The target was an exonuclease domain-containing protein from bacteria.

Target sequence: MEINTGKYDYYLIVDLEASCCDKKSIPRREMETIEIGAVIVEAKSLAKVDELSIFIKPVRHPVLTTFCTELTSITQKDVDSACSFPEAIDVFKQWLYVYENFIFCSWGDYDKSQIIQDCEYHKIPYPIGSEHINIKKLFSASQGLKKKFGMAGALKAAKLGLDGTHHRGIDDAKNMARLMPYILGLKRI

Starting minibinder sequence: MRLIFSSNFTRLERALALVGHAERLMERNGINPAEYVEPPPRDADAAFAEFRRLAREVRRRRR

Predicted starting complex, target first:
């Protein structure tokens, strides 16, 4: 797959965390975003120039499972005091107003589908333009790899340590920013 | 630079956090925020409008 990234001034890297479980207590269609982690990378320099981290109060399954908290480090206190999903999207859209000519990137396609699901449930418009880059696929294509890697596996392949807490949306988004030279094929693993 | 919201922020407090964030972005882009001071916004809608006004200056500098 060939992706023309030369026309964008910014990469918007988004990683979501969602209410999840290990014992089938939350169906996929009822999972809810509980954190938006986002990073802006300037295309010319590949420098990270901005970050956003927002917790979101879940409404369908308001009590987080122990599994979810252990995986993400997001606590019940974090979400109980958080804004609603529509309020978080409003802030996210305001923050994005700063950045003209950006492309939405995420590690895989899940984050886009989860935002769409939440927007449908809350009856608000999808907040990002239609264009999207699956940087999980782009990483493998740019490096000439046949298999796909999780974000942590890609860091390991690039001989980069994982910074911060894995499975926190903001920290995962920041680590993906560190991978951008490899994702774009400007550096080899 | 990270935009972070404290627990229990009201809508106005979130909008004001965005205004402060725009001021910091102005500084990073060589724009003196003191030259764009307006009376403090009185409600969240006014604060969001103030944020967008400052963000437009950042966008113009980057062009």
């Amino acid at each position: 797959m060939e992706i023309n990234t030369g026309k964008y001034d910014y990469y918007l890297i988004v990683d979501l965390e969602a209410s999840c479980c290990d014992k089938k207590s939350i169906p996929r269609r009822e999972m809810e975003t509980i954190e938006i982690g986002a990073v802006i990378v300037e295309a010319k320099s590949l420098a990270k120039v901005d970050e956003l981290s927002i917790f979101i109060k879940p409404v369908r399954h308001p009590v987080l499972t122990t599994f979810c908290t252990e995986l993400t480090s997001i606590t019940q206190k974090d979400v109980d005091s958080a804004c609603s999903f529509p309020e978080a999207i409003d802030v996210f859209k305001q923050w994005l107003y700063v950045y003209e000519n950006f492309i939405f990137c995420s590690w895989g396609d899940y984050d886009k589908s989860q935002i769409i699901q939440d927007c449908e449930y809350h009856k608000i418009p999808y907040p990002i333009g239609s264009e999207h880059i699956n940087i999980k696929k782009l990483f493998s294509a740019s490096q000439g790899l046949k298999k796909k890697f999780g974000m942590a596996g890609a860091l390991k392949a690039a001989k980069l340590g994982l910074d911060g807490t894995h499975h926190r949306g903001i920290d995962d988004a920041k680590n993906m920013a560190r991978l951008m030279p490899y994702i774009l094929g400007l550096k080899r693993i | 630079m990270r935009l972070i919201f404290s627990s229990n922020f009201t809508r106005l407090e979130r909008a004001l956090a965005l205004v402060g964030h725009a001021e910091r972005l102005m500084e990073r882009n060589g724009i003196n925020p003191a030259e764009y001071v307006e009376p403090p916004p009185r409600d969240a809608d006014a604060a969001f409008a103030e944020f967008r006004r400052l963000a437009r200056e950042v966008r113009r500098r980057r062009r």

Every structure and binding outcome described here came from computational prediction, not from measurement.

## Variant 1: positions 1 and 4

Against the target, the M1→V/I4→L form was predicted to perform better than the starting design. Both edits lay in the binder's strand, which paired with a target strand. V1 kept the backbone hydrogen bond that M1 had made with target E51. L4 rested against target S53, which I4 had only grazed, so leucine's shape may have fitted better, although neither edit was tested alone. Both were carried forward into the running best.

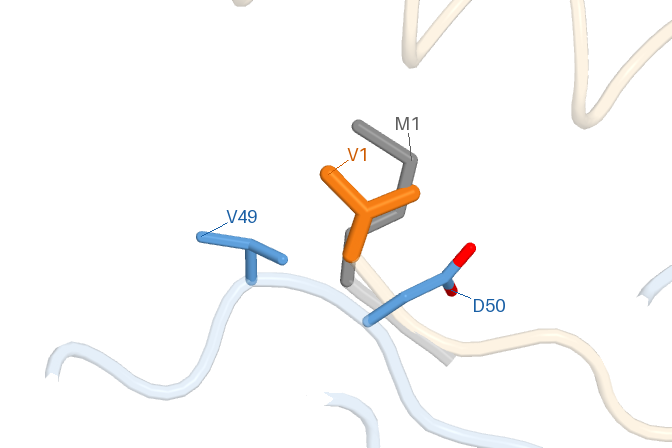
M1→V beside target V49 and D50, with the old side chain gray, the new one orange and target residues blue. These views use one predicted model apiece and draw its polar contacts as dashes; the description keeps to bonds found in a majority of the models.

## Variant 2: positions 1 and 59

In silico, V1→L/R59→L left affinity about the same, and the running best stood. L1 still hydrogen-bonded to target E51. In the second helix, L59 leaned on target Y99, giving up the arginine's hydrogen bonds to Y97 and its packing with Y97, V98 and E100. The pose shifted: binder R2 lost its salt bridge to target E51, while binder F5 reached target C83 and binder S7 made a backbone bond with target S81. Gains and losses may have balanced.

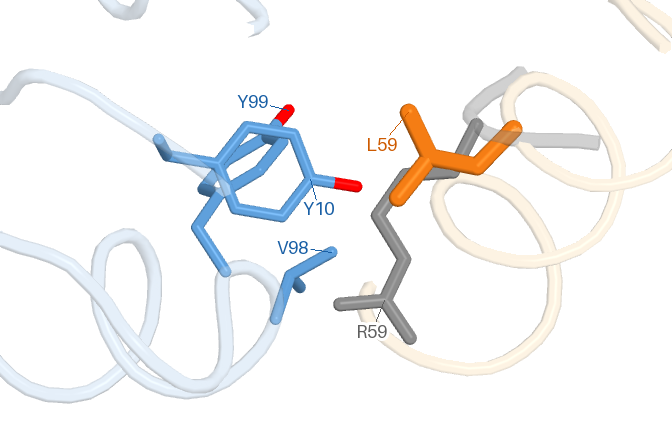
R59→L near target Y10, V98 and Y99, with the old binder laid onto the new pose.

## Variant 3: positions 4 and 18

The L4→I/L18→I variant's predicted binding underperformed the running best, and it was dropped. I4 once again only brushed target S53, while I18, in the first helix, kept the leucine's contacts with target Q94 and W95. The visible loss was thus at position 4, though isoleucine, which branches close to the backbone, also tends to suit a helix less well than leucine.

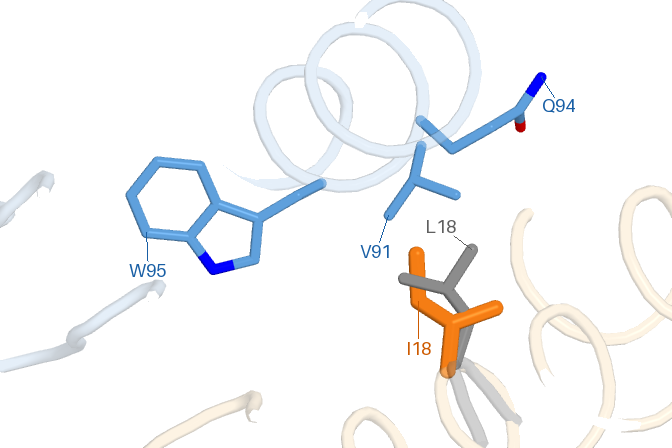
L18→I beside target V91, Q94 and W95.

## Variant 4: positions 62 and 63

When it came to R62→V/R63→N, modelled binding stayed about where it was, and neither edit was kept. At the binder's C-terminus, R62 had made only glancing contacts, whereas V62 bonded through its backbone to target Y10. N63 traded a salt bridge with target E100 for hydrogen bonds to the backbone of V98 and E100. Some packing against target W95 and V98 rearranged too. This end apparently accepted more than one chemistry.

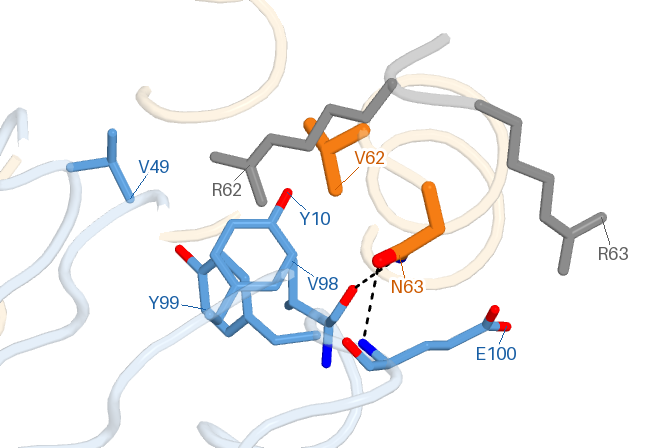
R62→V and R63→N among target Y10, V49, V98, Y99 and E100.

## Variant 5: positions 8, 14 and 51

The N8→G/R14→Y/F51→H variant was expected to bind more tightly than the running best. In the loop after the strand, N8 had hardly reached target S81, but G8 hydrogen-bonded to it through the backbone, perhaps helped by glycine's flexibility. In the first helix, Y14 gave up the arginine's salt bridge with target E87 and lay against I54, C83 and V91, a hydrophobic patch suited to an aromatic ring. In the second helix, H51 lost the phenylalanine's contact with target V98 but added a hydrogen bond to the backbone of Q94.

Binder V1 also gained a backbone bond with target V49. No edit could be credited alone, and all three joined the running best.

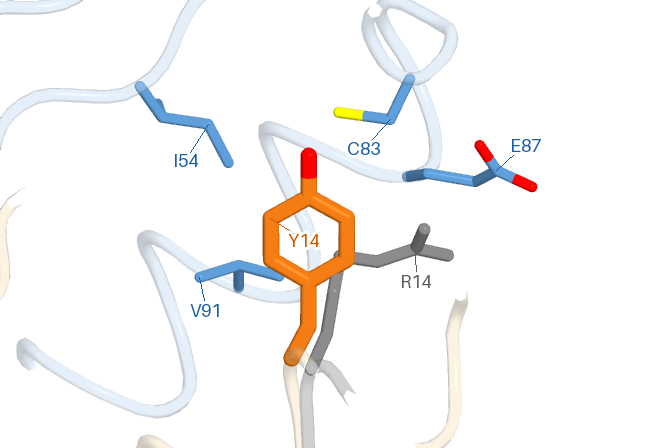
R14→Y with target I54, C83, E87 and V91.

## Variant 6: positions 55, 56 and 59

The sequence containing A55→M/R56→E/R59→S was predicted to bind far more loosely and was set aside. Both arginines had hydrogen-bonded to target Y97 and lain against it, and R59 had also formed a salt bridge with E100. Neither E56 nor S59 held a lasting contact, and M55 touched target V98 but no longer Y97. The pose shifted, and binder V1 lost its strand pairing. Since an earlier variant had tolerated leucine at 59, the combined loss around target Y97 seemed the likelier cause.

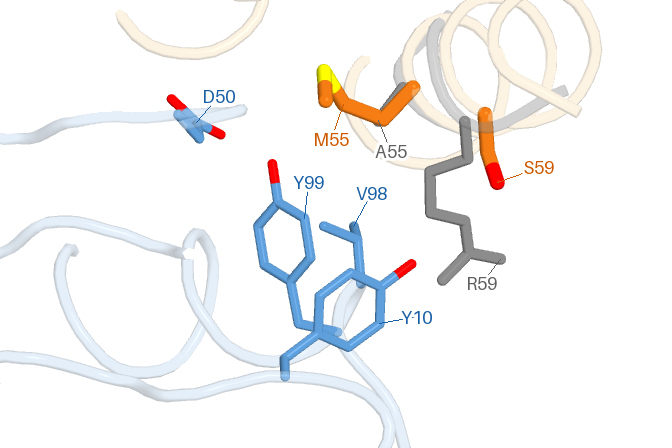
R59→S and A55→M with target Y10, D50, V98 and Y99, the old binder laid onto the new pose.

## Variant 7: positions 1, 4 and 14

Against the target, the V1→M/L4→I/Y14→R form was computed to perform far worse than the running best, and was discarded. It could not be placed reliably on the target. The edits restored starting residues where V1 had paired with target V49 and E51, L4 had touched S53 and I170, and Y14 had covered the I54 patch. The starting design had docked with those same residues, so their effect apparently depended on whether G8 and H51 were present.

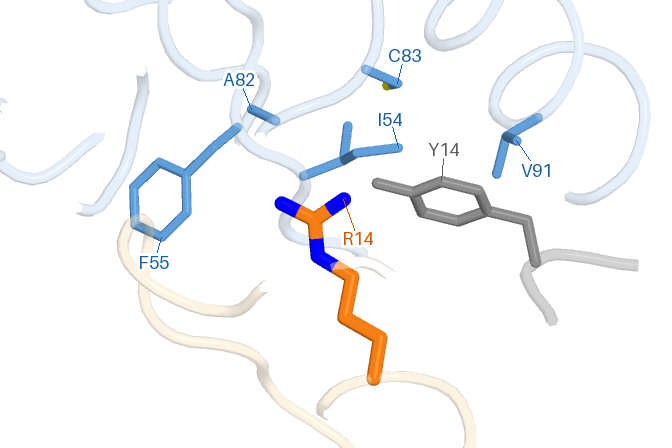
Y14→R with target I54, F55, A82, C83 and V91, the variant laid onto the earlier pose.

## Variant 8: positions 1, 2 and 5

In silico, V1→K/R2→Q/F5→T lowered affinity sharply, so the running best remained. No dependable binding mode emerged. In the running best, V1 and R2 had lain along target D50 and E51, and F5 against L52, I54 and V91. Small, polar threonine would cover those hydrophobic residues poorly, though the other edits may have contributed.

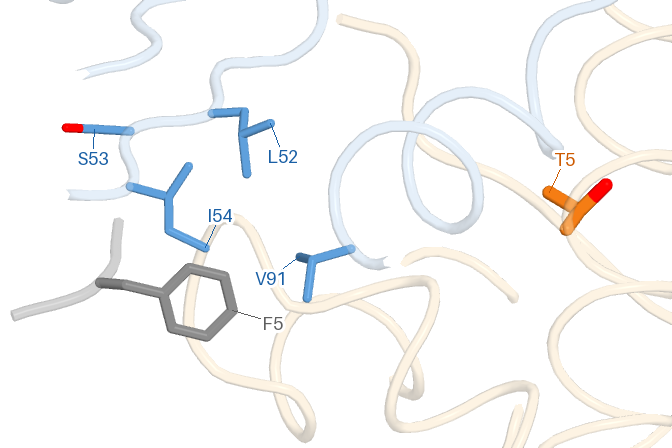
F5→T with target L52, S53, I54 and V91, the variant laid onto the earlier pose.

## Variant 9: positions 2, 5 and 6

The R2→A/F5→T/S6→I variant's predicted binding fell far short of the running best, and it was not kept. Its placement was too uncertain to read new contacts. S6 had merely skimmed target F55, making the loss of the F5 ring or of R2's contact with target E51 more plausible explanations. Removing R2's positive charge from beside target K174 did not rescue the combination.

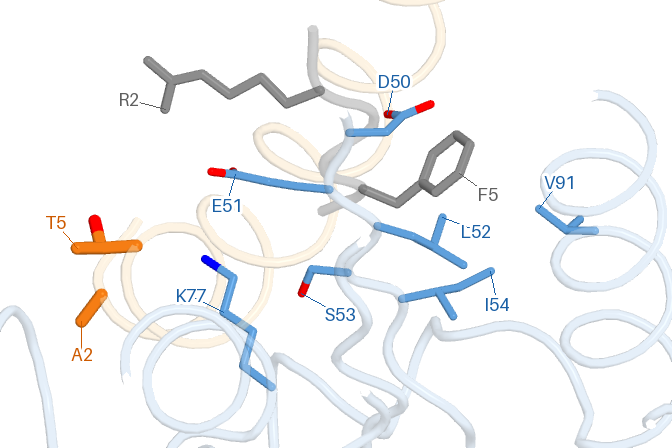
F5→T and R2→A with target E51, L52, I54 and V91, the variant laid onto the earlier pose.

## Variant 10: positions 48 and 55

When it came to F48→R/A55→I, modelled binding got much worse, and both edits were abandoned. The prediction settled on no convincing complex. In the second helix, F48 had rested on target Q94, and A55 had sat against Y97 and V98. Isoleucine may have crowded a spot suited to alanine, or arginine may have been a poor substitute for the flat ring.

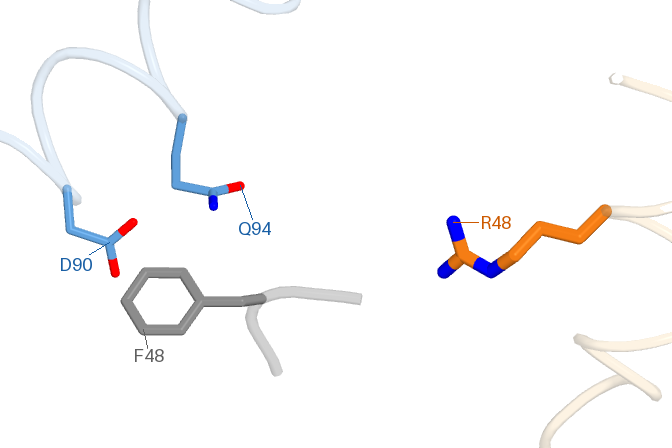
F48→R with target D90 and Q94, the variant laid onto the earlier pose.

## Variant 11: positions 4, 25 and 63

The L4→T/L25→M/R63→I variant was expected to bind far more weakly, leaving the running best in place. Its docking was unreliable. The edits replaced side chains that had met target S53 and I170 (from L4), V98 (from L25) and E100 (from R63). The E100 salt bridge of R63 had been dispensable in variant 4, which pointed tentatively to the two leucines.

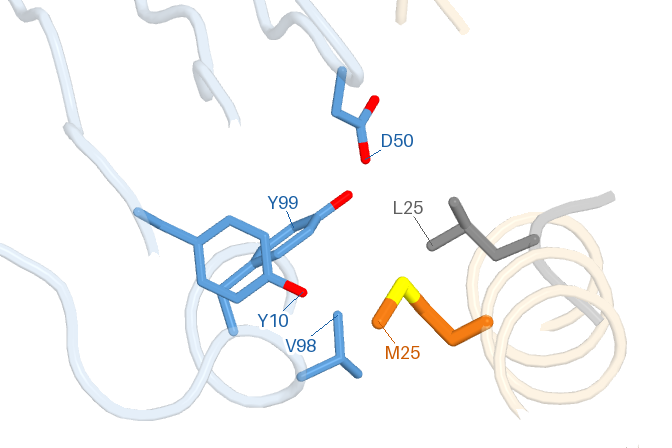
L25→M near target Y10, D50, V98 and Y99.

## Variant 12: positions 5, 6 and 14

The sequence containing F5→V/S6→E/Y14→L bound far more loosely in the model and was rejected. No trustworthy pose was found. F5 and Y14 had both contacted target I54 and V91, and smaller aliphatic side chains may have left that surface underfilled. E6 also put a charge at a loop position near target F55, with unknown effect.

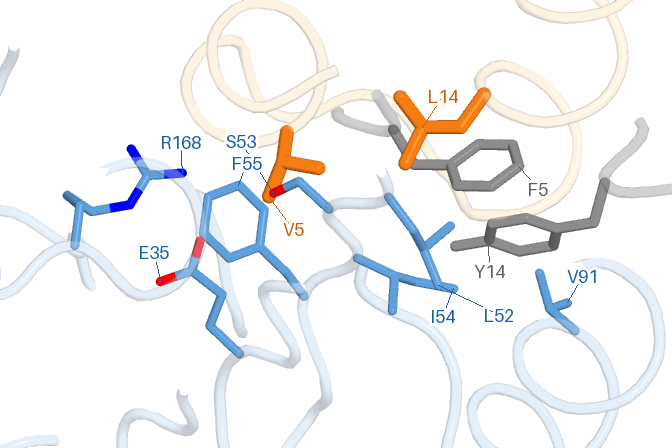
F5→V and Y14→L with target L52, I54, F55 and V91, the variant laid onto the earlier pose.

## Variant 13: positions 4 and 7

Against the target, the L4→F/S7→A form was predicted to perform worse than the running best, and was not adopted. F4 kept the leucine's contacts with target S53 and I170 and added E51 and L52. In the loop, A7 lost the serine's hydrogen bond to target S81 and its packing with D78 and A82. The missing hydroxyl may have cost more than the ring added, or the ring itself may have fitted awkwardly.

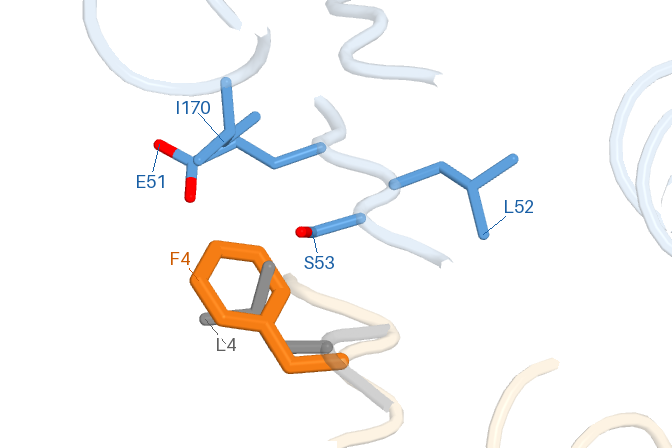
L4→F beside target E51, L52, S53 and I170.

## Variant 14: positions 21, 25 and 59

In silico, H21→Y/L25→Y/R59→D greatly lowered affinity, and the running best was retained. The binder adopted a different pose. In the first helix, Y21 met target Q94 instead of hydrogen-bonding to D50, and Y25 only grazed Y97, whereas L25 had nestled against V98. D59 made no persistent contact. The bulky tyrosines may have displaced the helix, and aspartate could have been repelled by target E100, the arginine's former partner.

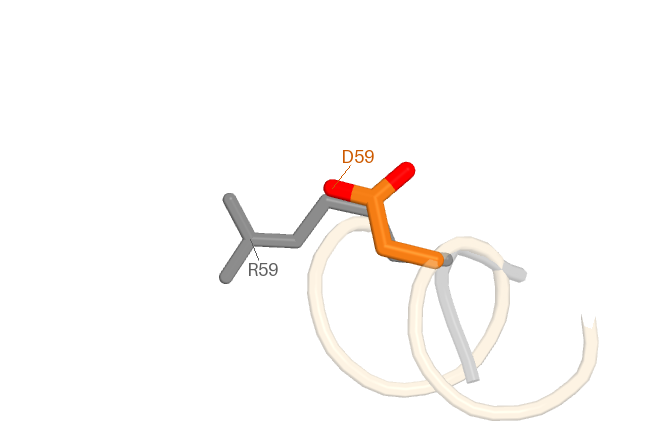
R59→D, with the old binder laid onto the new pose and no target residue near enough to be drawn.

## Variant 15: positions 2 and 3

The R2→A/L3→S variant's computed binding was much poorer than that of the running best, and it was dropped. L3 had lain against target L52 and W95 while its backbone paired with E51 and S53, but S3 only touched E51. A2 made a backbone bond with target E51, while binder V1 and F5 lost their strand pairing. The leucine side chain had probably helped hold the strand in register.

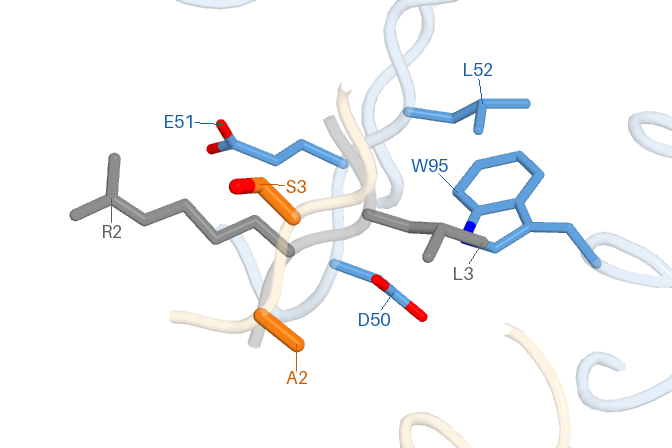
L3→S and R2→A with target D50, E51, L52 and W95.

## Variant 16: positions 3 and 5

The L3→S/F5→T sequence was predicted to bind far more weakly and was not carried forward. S3 again touched only target E51, and T5 only S53, so neither reached the hydrophobic L52, I54, V91 or W95. Binder L4 picked up a backbone bond with target S53, while V1 lost its pairing. Backbone bonding apparently could not make up for the two hydrophobic side chains.

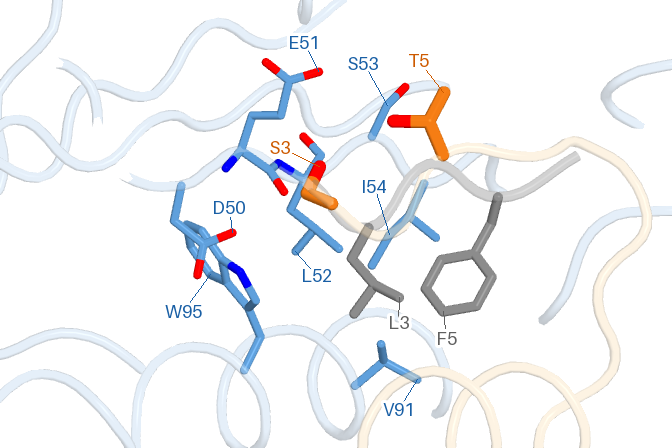
L3→S and F5→T with target E51, L52, S53, I54, V91 and W95.

## The overall best

Variant 5 was the overall best, carrying M1→V/I4→L/N8→G/R14→Y/F51→H. It had a confidently modelled interface and was predicted to bind far better than the starting design.

Final sequence: VRLLFSSGFTRLEYALALVGHAERLMERNGINPAEYVEPPPRDADAAFAEHRRLAREVRRRRR

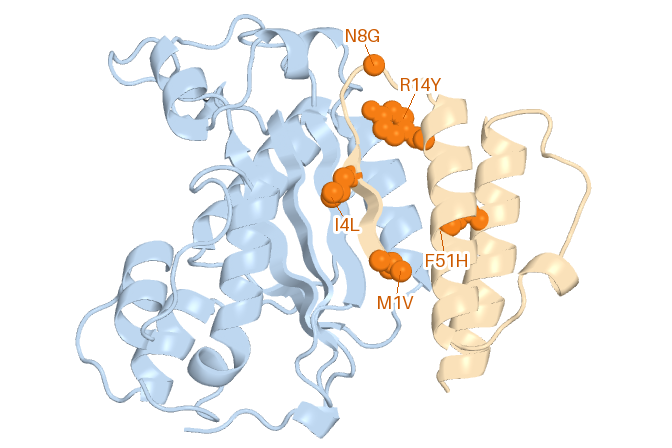
The final complex, with the target pale blue, the binder pale orange and side chains that differ from the start as orange spheres.

## What the predictions favored

Because edits always came in groups, each positional preference was an inference. The predictions favored a binder strand paired with target V49, E51 and S53, with large hydrophobic side chains at L3 and F5 covering target L52, I54, V91 and W95. An aromatic Y14 extended that cover to target C83. Leucine suited binder position 4, and the small S7 and G8 hydrogen-bonded to target S81.

Along the target helix from Q94 to V98, the favored binder had hydrophobic L18, L25 and F48, a hydrogen-bonding H51, a small A55, and arginines at 52, 56 and 59 against target Y97. Binder H21 supplied a hydrogen bond to target D50. Positions 62 and 63 were more forgiving, and leucine at 59 was tolerated in a shifted pose.

The predictions disfavored combinations that shrank binder positions 3 or 5, removed R2 or the S7 hydroxyl, enlarged A55, put tyrosines at 21 and 25, or placed acidic side chains at 56 or 59, on the helix facing target Y97 and E100.